Mutating a five-helix minibinder against a putative actinobacterial transcriptional regulator

The surface this binder covers is one face of a target helix plus the loop after it. The helix offers an arginine, a tyrosine, a glutamine and a glutamate, and the loop offers a tyrosine, a lysine, a threonine, an isoleucine, a proline and a second arginine. It is a greasy patch with charge around it. The target is a putative transcriptional regulator from Actinomycetota, possibly one domain of it.

Target: MKTEKSRLLGAAEVSERLGVCRSKAYKIIQELNSMMESKGYKTIPGRVGSKILEETYFSKEKGCDGNDR
Starting binder: SSSEESSEELLELFKEDPDVAKDFIEYLDETYDNASESKKKKMGAVLAALKAGDKEDARKALRNLMAKSGYSDKELEIIADAMIKEANS

Predicted starting complex, target first:
């Protein structure tokens, strides 16, 4: 049902995906965009690439123990 | 070309999806208090130009705020136009 074609996520989407409040989501977006700009990438304030968010917070290296989930 | 969806795709989002401009405006408003003094001046200039509907002033303010992002004058003009439309809608 969801359209997953959005390359750029806003604060609401970041908040939902990370389980954080909107305030924290804006802070996270700000930090990630600052990092991307230091690497020479263009950014849009208020939005962050879904790939970058996933690589930063949902990397496979976070310990896939396969708990009770 | 080397960059697959950098500036062209970002600008298209500003033109096609009004939520992109809305989110930009909300981002400025939500992060203003936590910004450095220098950043606050730049953000305030953008917000004031958007409310006034002054495209030229908004483009200049956006250039100042986003100087490190590397957008061209033409790209900033597109961004400013979309943001003014959203701010005045």
């Amino acid at each position: 049902m969801k359209t997953e074609k959005s390359r750029l996520l806003g604060a609401a989407e970041v908040s939902e995906r990370l389980g954080v409040c909107r305030s924290k989501a804006y802070k996270i977006i700000q930090e990630l965009n600052s990092m991307m700009e230091s690497k020479g990438y263009k950014t849009i304030p208020g939005r962050v690439g879904s790939k970058i968010l996933e690589e930063t917070y949902f990397s496979k290296e976070k310990g896939c123990d396969g708990n009770d989930r | 070309s080397s960059s697959e969806e950098s500036s062209e795709e970002l600008l298209e989002l500003f033109k096609e999806d009004p939520d992109v401009a809305k989110d930009f405006i909300e981002y400025l408003d939500e992060t203003y208090d936590n910004a450095s003094e220098s950043k606050k001046k730049k953000m305030g200039a953008v917000l004031a130009a958007l409310k006034a509907g002054d495209k030229e002033d908004a483009r200049k303010a956006l250039r100042n705020l986003m100087a490190k992002s590397g957008y061209s004058d033409k790209e900033l003009e597109i961004i400013a136009d979309a943001m003014i439309k959203e701010a005045n809608s």

Every structure here is a computed model, and each effect on binding is a computational call from how a structure prediction model judged the interface. Nothing was measured, so real binding is unknown. In the starting model, binder Leu10, Phe14 and Val20 sat on the target's Ile44, while Phe24 and Met66 covered its Pro45. Binder Tyr27 lay against the target's Tyr26, Gln30, Pro45 and Gly46. Binder Asp23 paired with the target's Arg47, and Ser69 hydrogen-bonded to its Glu37. Each mutant below was built on the incumbent, the best design so far.

The first mutant was Ser3Pro/Phe14Met/Tyr71Trp. Ser3 had no steady contact, Phe14 packed on the target's Ile44, and Tyr71, in a loop, packed on its Lys42 and hydrogen-bonded to the backbone of its Thr43. The combination is computed to be favorable and became the incumbent. Pro3 now met the target's Tyr41, Met14 kept Ile44, and Trp71 kept the hydrogen bond while also packing on Thr43. The larger aromatic ring may help, but three mutations share the credit.

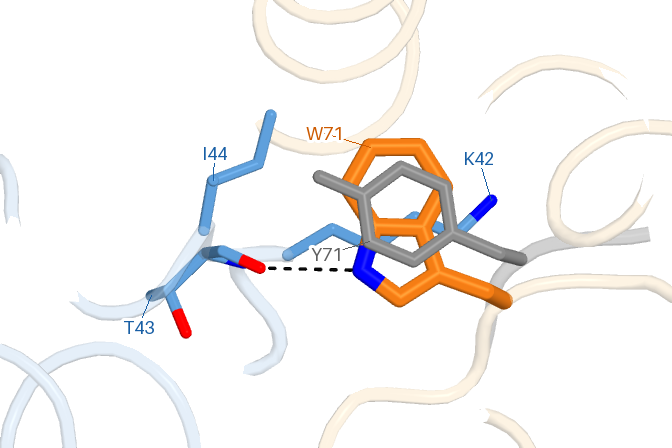
Tyr71Trp on the binder (old side chain gray, new one orange) beside Lys42, Thr43 and Ile44 of the target (blue). The close-ups each come from a single predicted structure, whose polar contacts are dashed; a bond that most other predictions lack is treated as absent in the text.

Next came Leu10Ile alone, in helix 1, where Leu10 packed on the target's Leu8, Thr43 and Ile44. It outperforms the incumbent in silico and replaced it. Ile10 kept Leu8 and Ile44 but gave up Thr43. Elsewhere, binder Glu9 paired with the target's Arg7, and Ile79 reached Ile44. The direct contacts don't explain the gain; those shifts nearby may contribute.

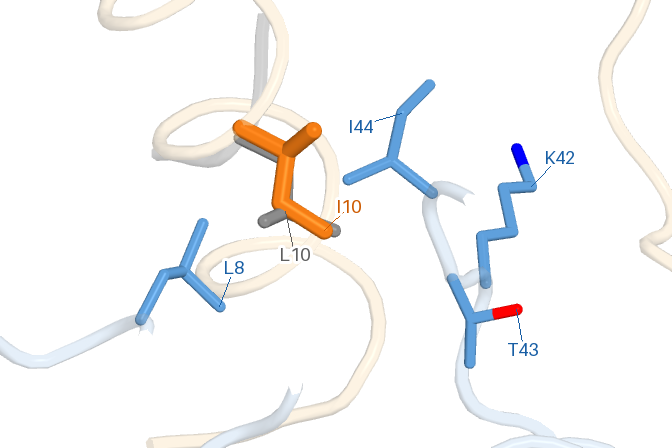
Leu10Ile on the binder, with the target's Leu8, Lys42, Thr43 and Ile44.

Ser6Glu/Leu11Ile/Glu56Lys/Glu77Asp followed. Only Ser6 touched the target, packing on its Tyr41. This mutant, too, is computed to be favorable, and it was carried forward. Glu6 stayed on Tyr41, and the other three still made no steady contact. Binder Ser69 now also packed on the target's Lys42 and hydrogen-bonded to the backbone of Thr43, but nothing shows which mutation was responsible.

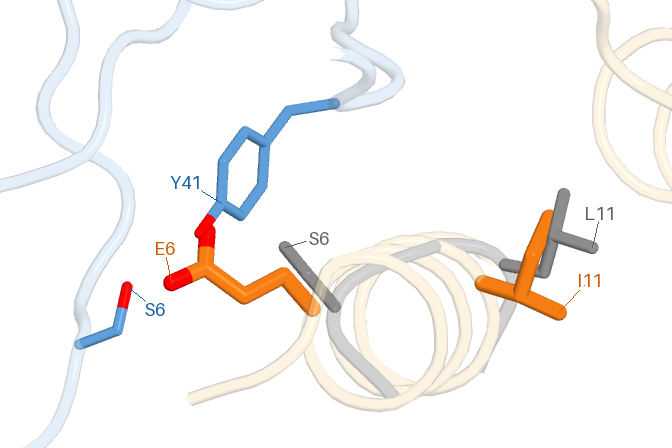
Ser6Glu and Leu11Ile on the binder, with the target's Ser6 and Tyr41.

Ser7Ala/Tyr27His/Glu30Ile changed three contact residues. Ser7 packed on the target's Lys42 and Glu30 on its Tyr26, while Tyr27 packed on Tyr26, Pro45 and Gly46 and hydrogen-bonded to Gln30. The mutant underperforms in silico, so the incumbent stayed. All three new residues kept their packing, but His27 lost the hydrogen bond to Gln30, which may be part of the cost.

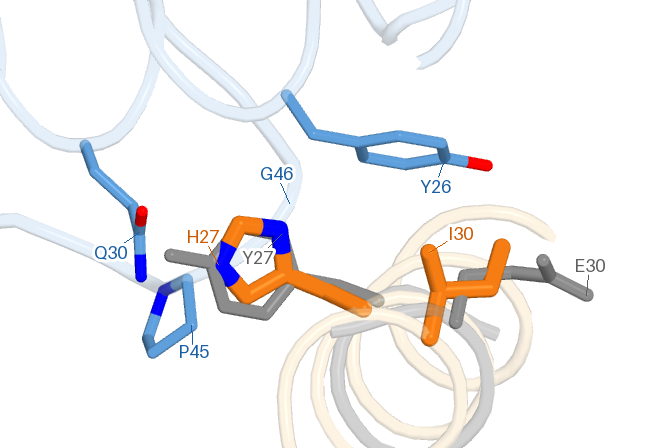
Tyr27His and Glu30Ile on the binder, with the target's Tyr26, Gln30, Pro45 and Gly46.

Glu6Lys/Val20Ser/Tyr27Val/Lys39Val again included Tyr27, with the contacts just described. Glu6 packed on the target's Tyr41, while Val20 and Lys39 only grazed its Arg47 and Gln30. The set is computed to be strongly unfavorable, and the incumbent held. The model gave no placement trustworthy enough to read contacts from. Valine has neither the ring nor the hydroxyl of tyrosine, a plausible factor among four changes.

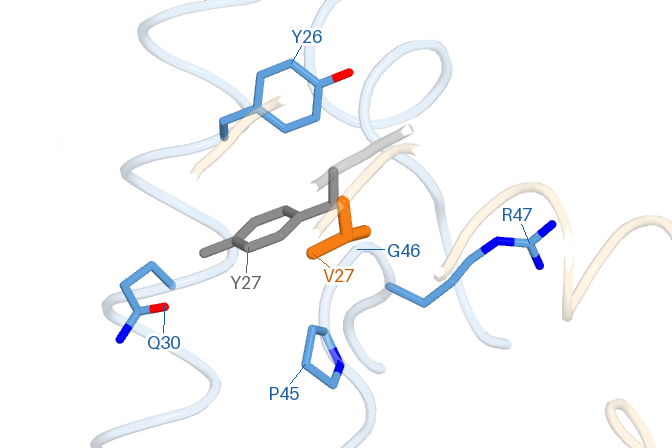
Tyr27Val, laid onto the earlier design's pose, with the target's Tyr26, Gln30, Pro45, Gly46 and Arg47.

Pro3Leu/Ile10Val/Ser69Val touched three contact sites. Pro3 packed on the target's Tyr41 and Ile10 on its Leu8 and Ile44. Ser69 hydrogen-bonded to Glu37, to Thr43 and to the Thr43 backbone, and packed on Lys42. In silico this mutant underperforms by a wide margin and was dropped. Leu3 actually reached more of the target, adding Met36, Lys51 and Ile52, and Val10 kept its contacts. Val69 still packed on Glu37 and Lys42, but its nonpolar side chain cannot hydrogen-bond, a likely part of the loss.

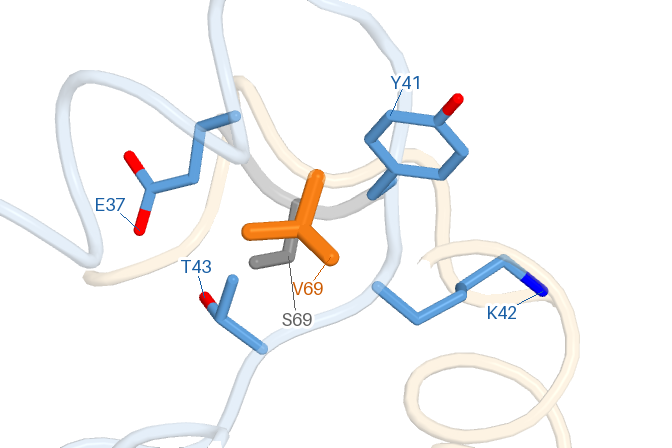
Ser69Val on the binder, with the target's Glu37, Tyr41, Lys42 and Thr43.

Ile10Val/Met14Ile/Val20Ile reshuffled nonpolar side chains around the target's Ile44. Ile10 and Met14 packed there, and Val20 just grazed Arg47. The trio is computed to be unfavorable, leaving the incumbent in place. Val10 held its contacts, Ile14 lost Ile44, and Ile20 made only glancing ones. Binder Ser69 also let go of Lys42 and Thr43. The shorter reach of Ile14 compared with methionine may matter, though the trio cannot be separated.

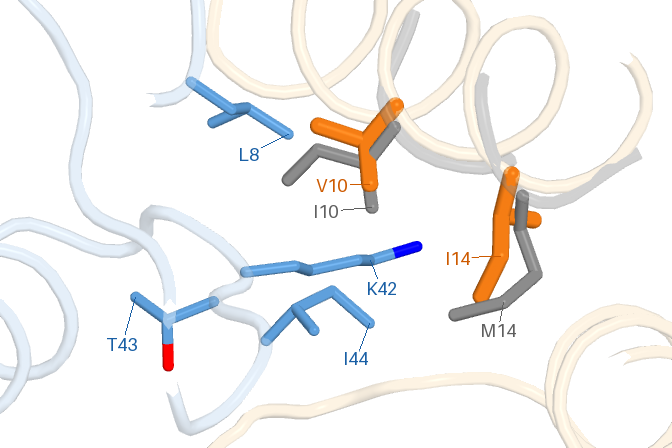
Ile10Val and Met14Ile on the binder, with the target's Leu8, Lys42, Thr43 and Ile44.

Glu26Gln/Thr31Lys/Trp71Phe/Glu75Gln came next. Glu26 grazed the target's Arg22 and Tyr26, Thr31 packed on Tyr26, and Glu75 paired with Lys42. Trp71 packed on Lys42 and Thr43 and hydrogen-bonded to the Thr43 backbone. The result is computed to be strongly unfavorable, and the incumbent was kept. No trustworthy pose emerged. Phe71 cannot make tryptophan's side-chain hydrogen bond, and Gln75 lacks the charge to pair with Lys42; either loss could contribute.

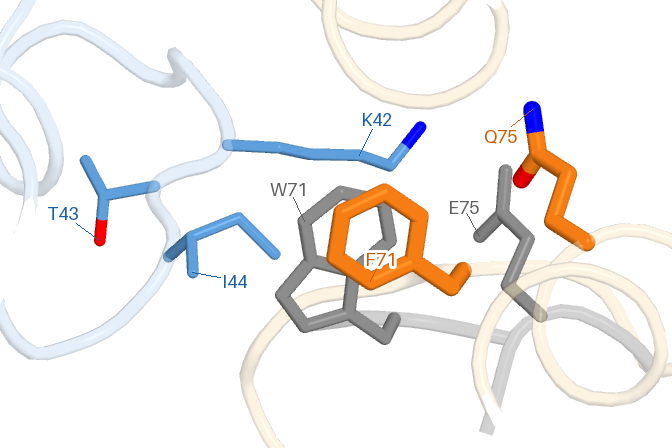
Trp71Phe and Glu75Gln on the binder, with the target's Lys42, Thr43 and Ile44.

In Ser2Ala/Glu26Lys/Glu75Lys, two acidic residues became basic. Ser2 grazed the target's Tyr41, Glu26 grazed Arg22 and Tyr26, and Glu75 paired with Lys42. This mutant falls far short of the incumbent in silico, which therefore remained. Lys26 still brushed Tyr26 but not Arg22, while Ala2 and Lys75 had no steady contact. Lysine facing the target's basic residues likely repels them.

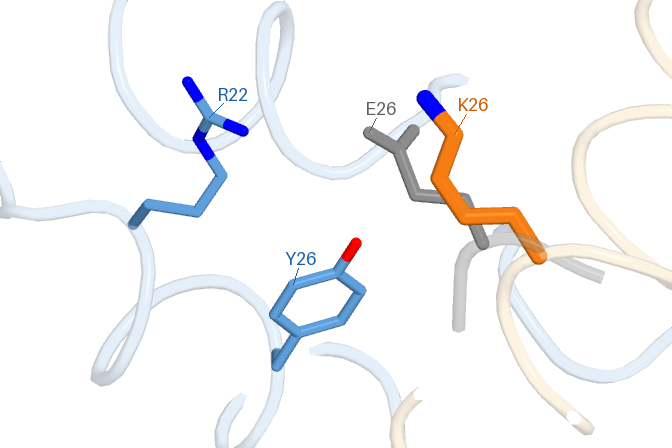
Glu26Lys on the binder, with the target's Arg22 and Tyr26.

Phe24Leu was tested alone, in helix 2, where Phe24 packed on the target's Ile44 and Pro45. The swap is computed to be strongly unfavorable, so phenylalanine stayed. Leu24 still touched both residues, but binder Ser69 lost its contacts with Glu37, Lys42 and the Thr43 backbone. Leucine lacks the aromatic ring, which probably fills this spot better.

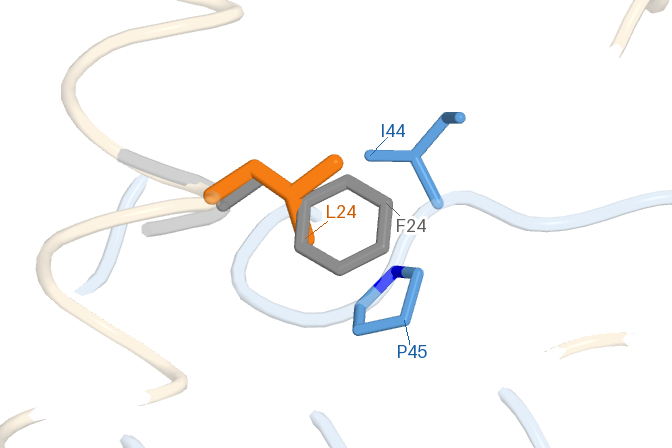
Phe24Leu on the binder, with the target's Ile44 and Pro45.

Lys15Gln/Glu26Asp/Asp57Ala/Ser69Lys combined two residues without steady contacts, 15 and 57, with Glu26, which grazed the target's Arg22 and Tyr26, and Ser69, with its hydrogen bonds to Glu37 and Thr43. The mutant underperforms the incumbent in silico and was set aside. Lys69 formed a salt bridge with Glu37, as its charge would suggest, but no longer held Lys42 or Thr43. That trade may explain the drop.

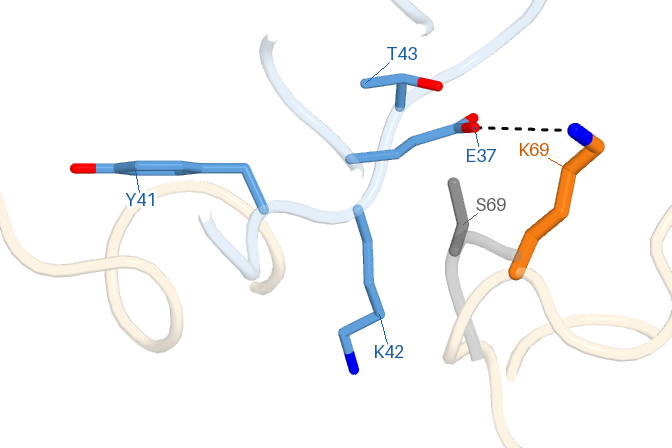
Ser69Lys on the binder, with the target's Glu37, Tyr41, Lys42 and Thr43.

Lys39Leu, in helix 3, replaced a residue that merely brushed the target's Gln30. It is computed to be neutral, and the incumbent was retained. Leu39 had no steady contact, which fits a position at the margin of the interface.

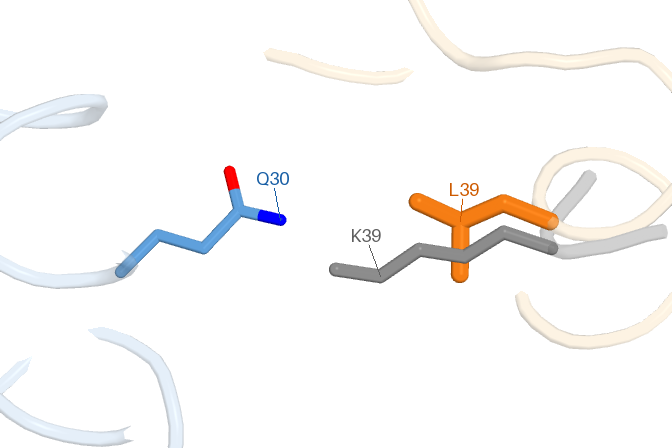
Lys39Leu on the binder, with the target's Gln30.

Glu26Trp/Tyr27Val/Ile79Asp altered two neighbors in helix 2 and Ile79 in helix 5. Glu26 grazed the target's Arg22 and Tyr26, Tyr27 had its packing and its hydrogen bond to Gln30, and Ile79 packed on Ile44. The mutant is computed to be strongly unfavorable and went no further. Its pose was too uncertain to interpret, though a charged Asp79 would suit the nonpolar Ile44 poorly.

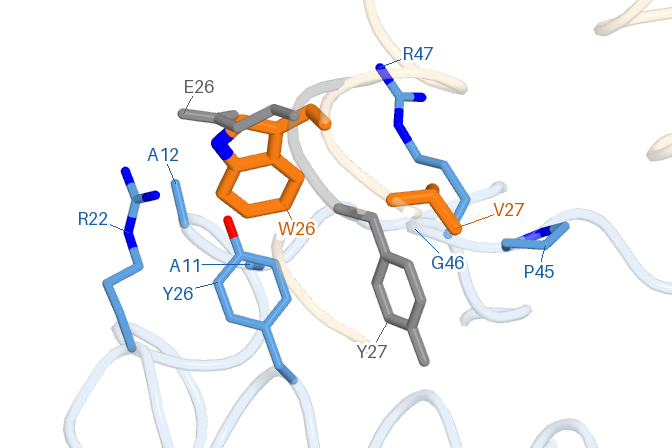
Glu26Trp and Tyr27Val, laid onto the earlier design's pose, with the target's Ala11, Ala12, Arg22, Tyr26, Pro45, Gly46 and Arg47.

Ile10Leu/Leu13Lys/Tyr27Phe reversed the earlier change at position 10. Ile10 and Leu13 both packed on the target's Leu8, and Ile10 also on Ile44; Tyr27 had the contacts already given. In silico the mutant does much worse than the incumbent, which stood. Leu10 regained Thr43 and Lys13 stayed near Leu8. Phe27 kept the packing and added Gln30, but without a hydroxyl it could not hydrogen-bond there, one possible contributor.

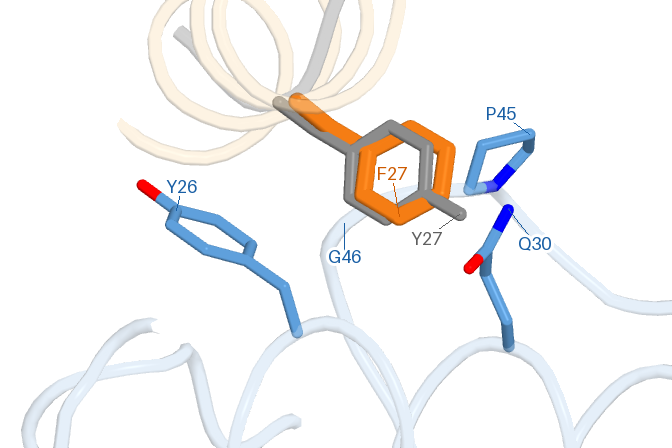
Tyr27Phe on the binder, with the target's Tyr26, Gln30, Pro45 and Gly46.

Pro3Asn/Glu30Ile/Ser69Gln replaced Pro3, on the target's Tyr41; Glu30, on Tyr26; and Ser69, bonded to Glu37 and Thr43. It is computed to be strongly unfavorable, so nothing carried over. Asn3 kept Tyr41 and gained a hydrogen bond to the Gly40 backbone, and Ile30 kept Tyr26. Gln69 held the Thr43 backbone but lost its other hydrogen bonds, and binder Met66 came off Pro45. The larger side chain at 69 may fit less well.

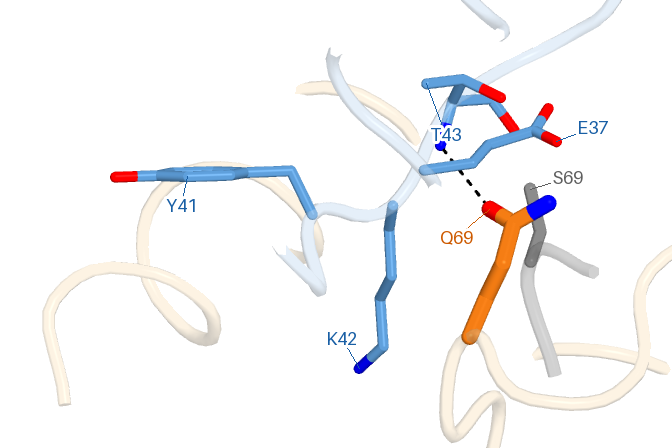
Ser69Gln on the binder, with the target's Glu37, Tyr41, Lys42 and Thr43.

Trp71Tyr, on its own, restored the starting residue where Trp71 packed on the target's Lys42 and Thr43 and bonded to the Thr43 backbone. The mutant underperforms in silico, and tryptophan remained. Tyr71 made the same contacts, so the list alone doesn't explain the loss; tryptophan's larger aromatic surface is a reasonable guess.

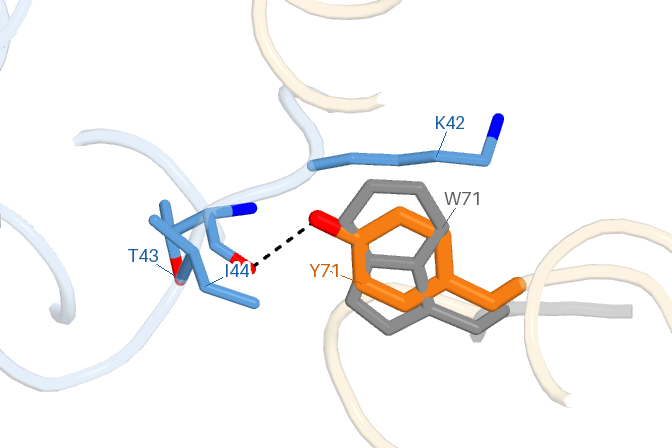
Trp71Tyr on the binder, with the target's Lys42, Thr43 and Ile44.

Ser2Lys/Phe24Leu/Lys68Glu joined the position 24 swap to two residues that only grazed the target, Ser2 at Tyr41 and Lys68 at Glu37. It is computed to be strongly unfavorable, and the incumbent stayed put. Leu24 again kept Ile44 and Pro45, and binder Glu30 gained a salt bridge with Arg22, yet Ser69 lost Lys42 and the Thr43 backbone. Since Phe24Leu alone was already costly, it probably accounts for much of this.

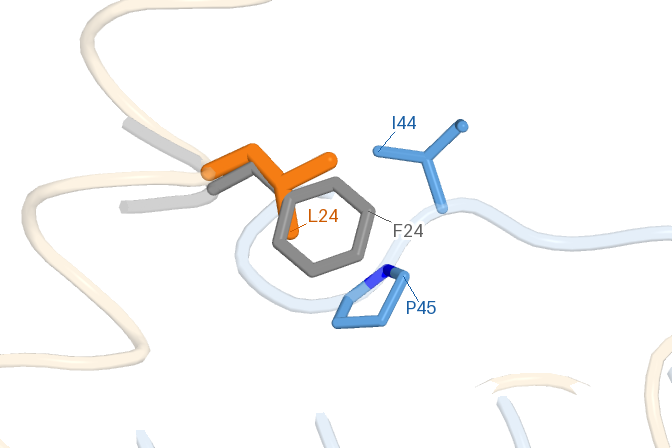
Phe24Leu on the binder in this combination, with the target's Ile44 and Pro45.

Ser2Thr/Asp23Ser/Glu26His/Glu30Pro centered on helix 2. Asp23 packed on and paired with the target's Arg47, Glu30 packed on Tyr26, and Ser2 and Glu26 made only glancing contacts. The combination underperforms badly in silico and was rejected. Ser23 hydrogen-bonded to Arg47, but an uncharged serine cannot replace the salt bridge, a likely cost. His26 and Pro30 had no steady contact.

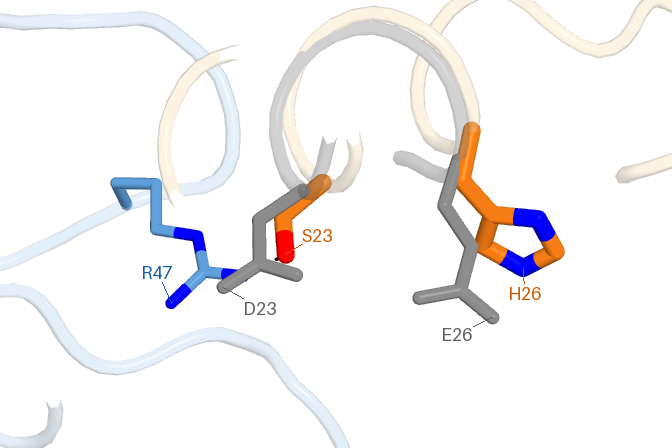
Asp23Ser and Glu26His, with the old binder laid onto the new pose, and the target's Arg47.

Met66Ile/Glu75Gln/Ile79Asp altered Met66, on the target's Pro45; Glu75, paired with Lys42; and Ile79, on Ile44. The mutant is computed to be strongly unfavorable, so the incumbent was unchanged. With no dependable pose, contacts can't be compared, but losing a charge beside Lys42 and adding one beside Ile44 both look unhelpful.

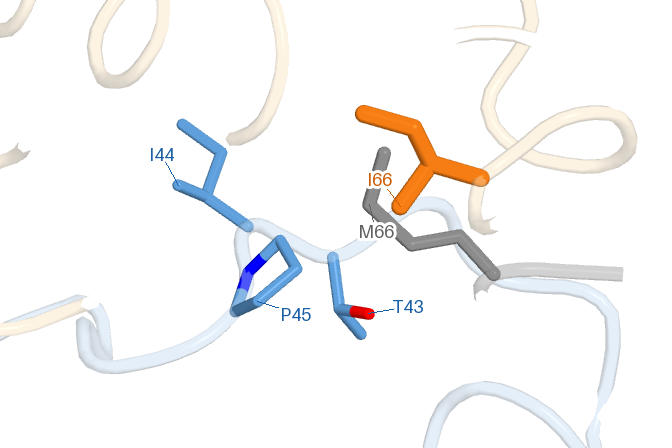
Met66Ile on the binder, with the target's Thr43, Ile44 and Pro45.

The overall best is therefore the Ser6Glu/Leu11Ile/Glu56Lys/Glu77Asp mutant, which also carries the Pro3, Met14, Trp71 and Ile10 changes. It is predicted to be far better than the start.

Final binder: SSPEEESEEIIELMKEDPDVAKDFIEYLDETYDNASESKKKKMGAVLAALKAGDKKDARKALRNLMAKSGWSDKELDIIADAMIKEANS

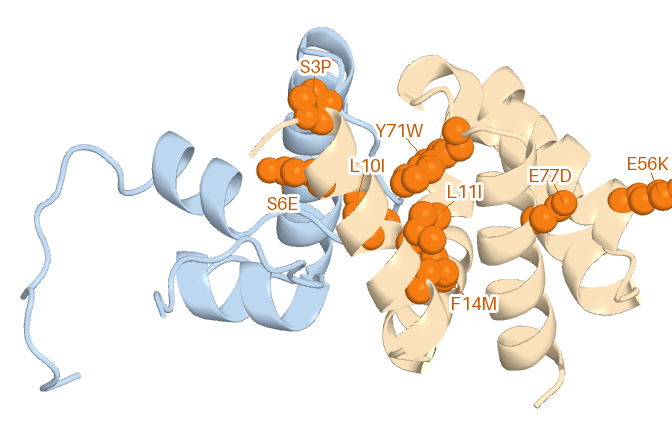
The whole final complex, target pale blue and binder pale orange, with side chains that differ from the start as orange spheres.

As for what this target wants from a binder, the predictions favor an aromatic, nonpolar core with polar residues placed around it. The clearest lessons come from single mutations: phenylalanine at 24 over leucine against Ile44 and Pro45, tryptophan at 71 over tyrosine beside Lys42 and Thr43, and isoleucine at 10 over leucine near Leu8 and Ile44. Position 39 tolerates leucine. The rest is less certain, because those mutations came in groups. Tyrosine at 27 looks valuable for both its ring and its hydrogen bond to Gln30, as histidine, valine and phenylalanine all appeared in losing sets. A small polar serine at 69 seems to suit Glu37 and Thr43 better than valine, lysine or glutamine. Acids at 23 and 75 suit Arg47 and Lys42, and nonpolar side chains suit 14, 66 and 79. The predictions advise against lysine facing the target's basic residues, aspartate beside Ile44, and trusting contact counts alone, since several losing mutants kept or even gained contacts.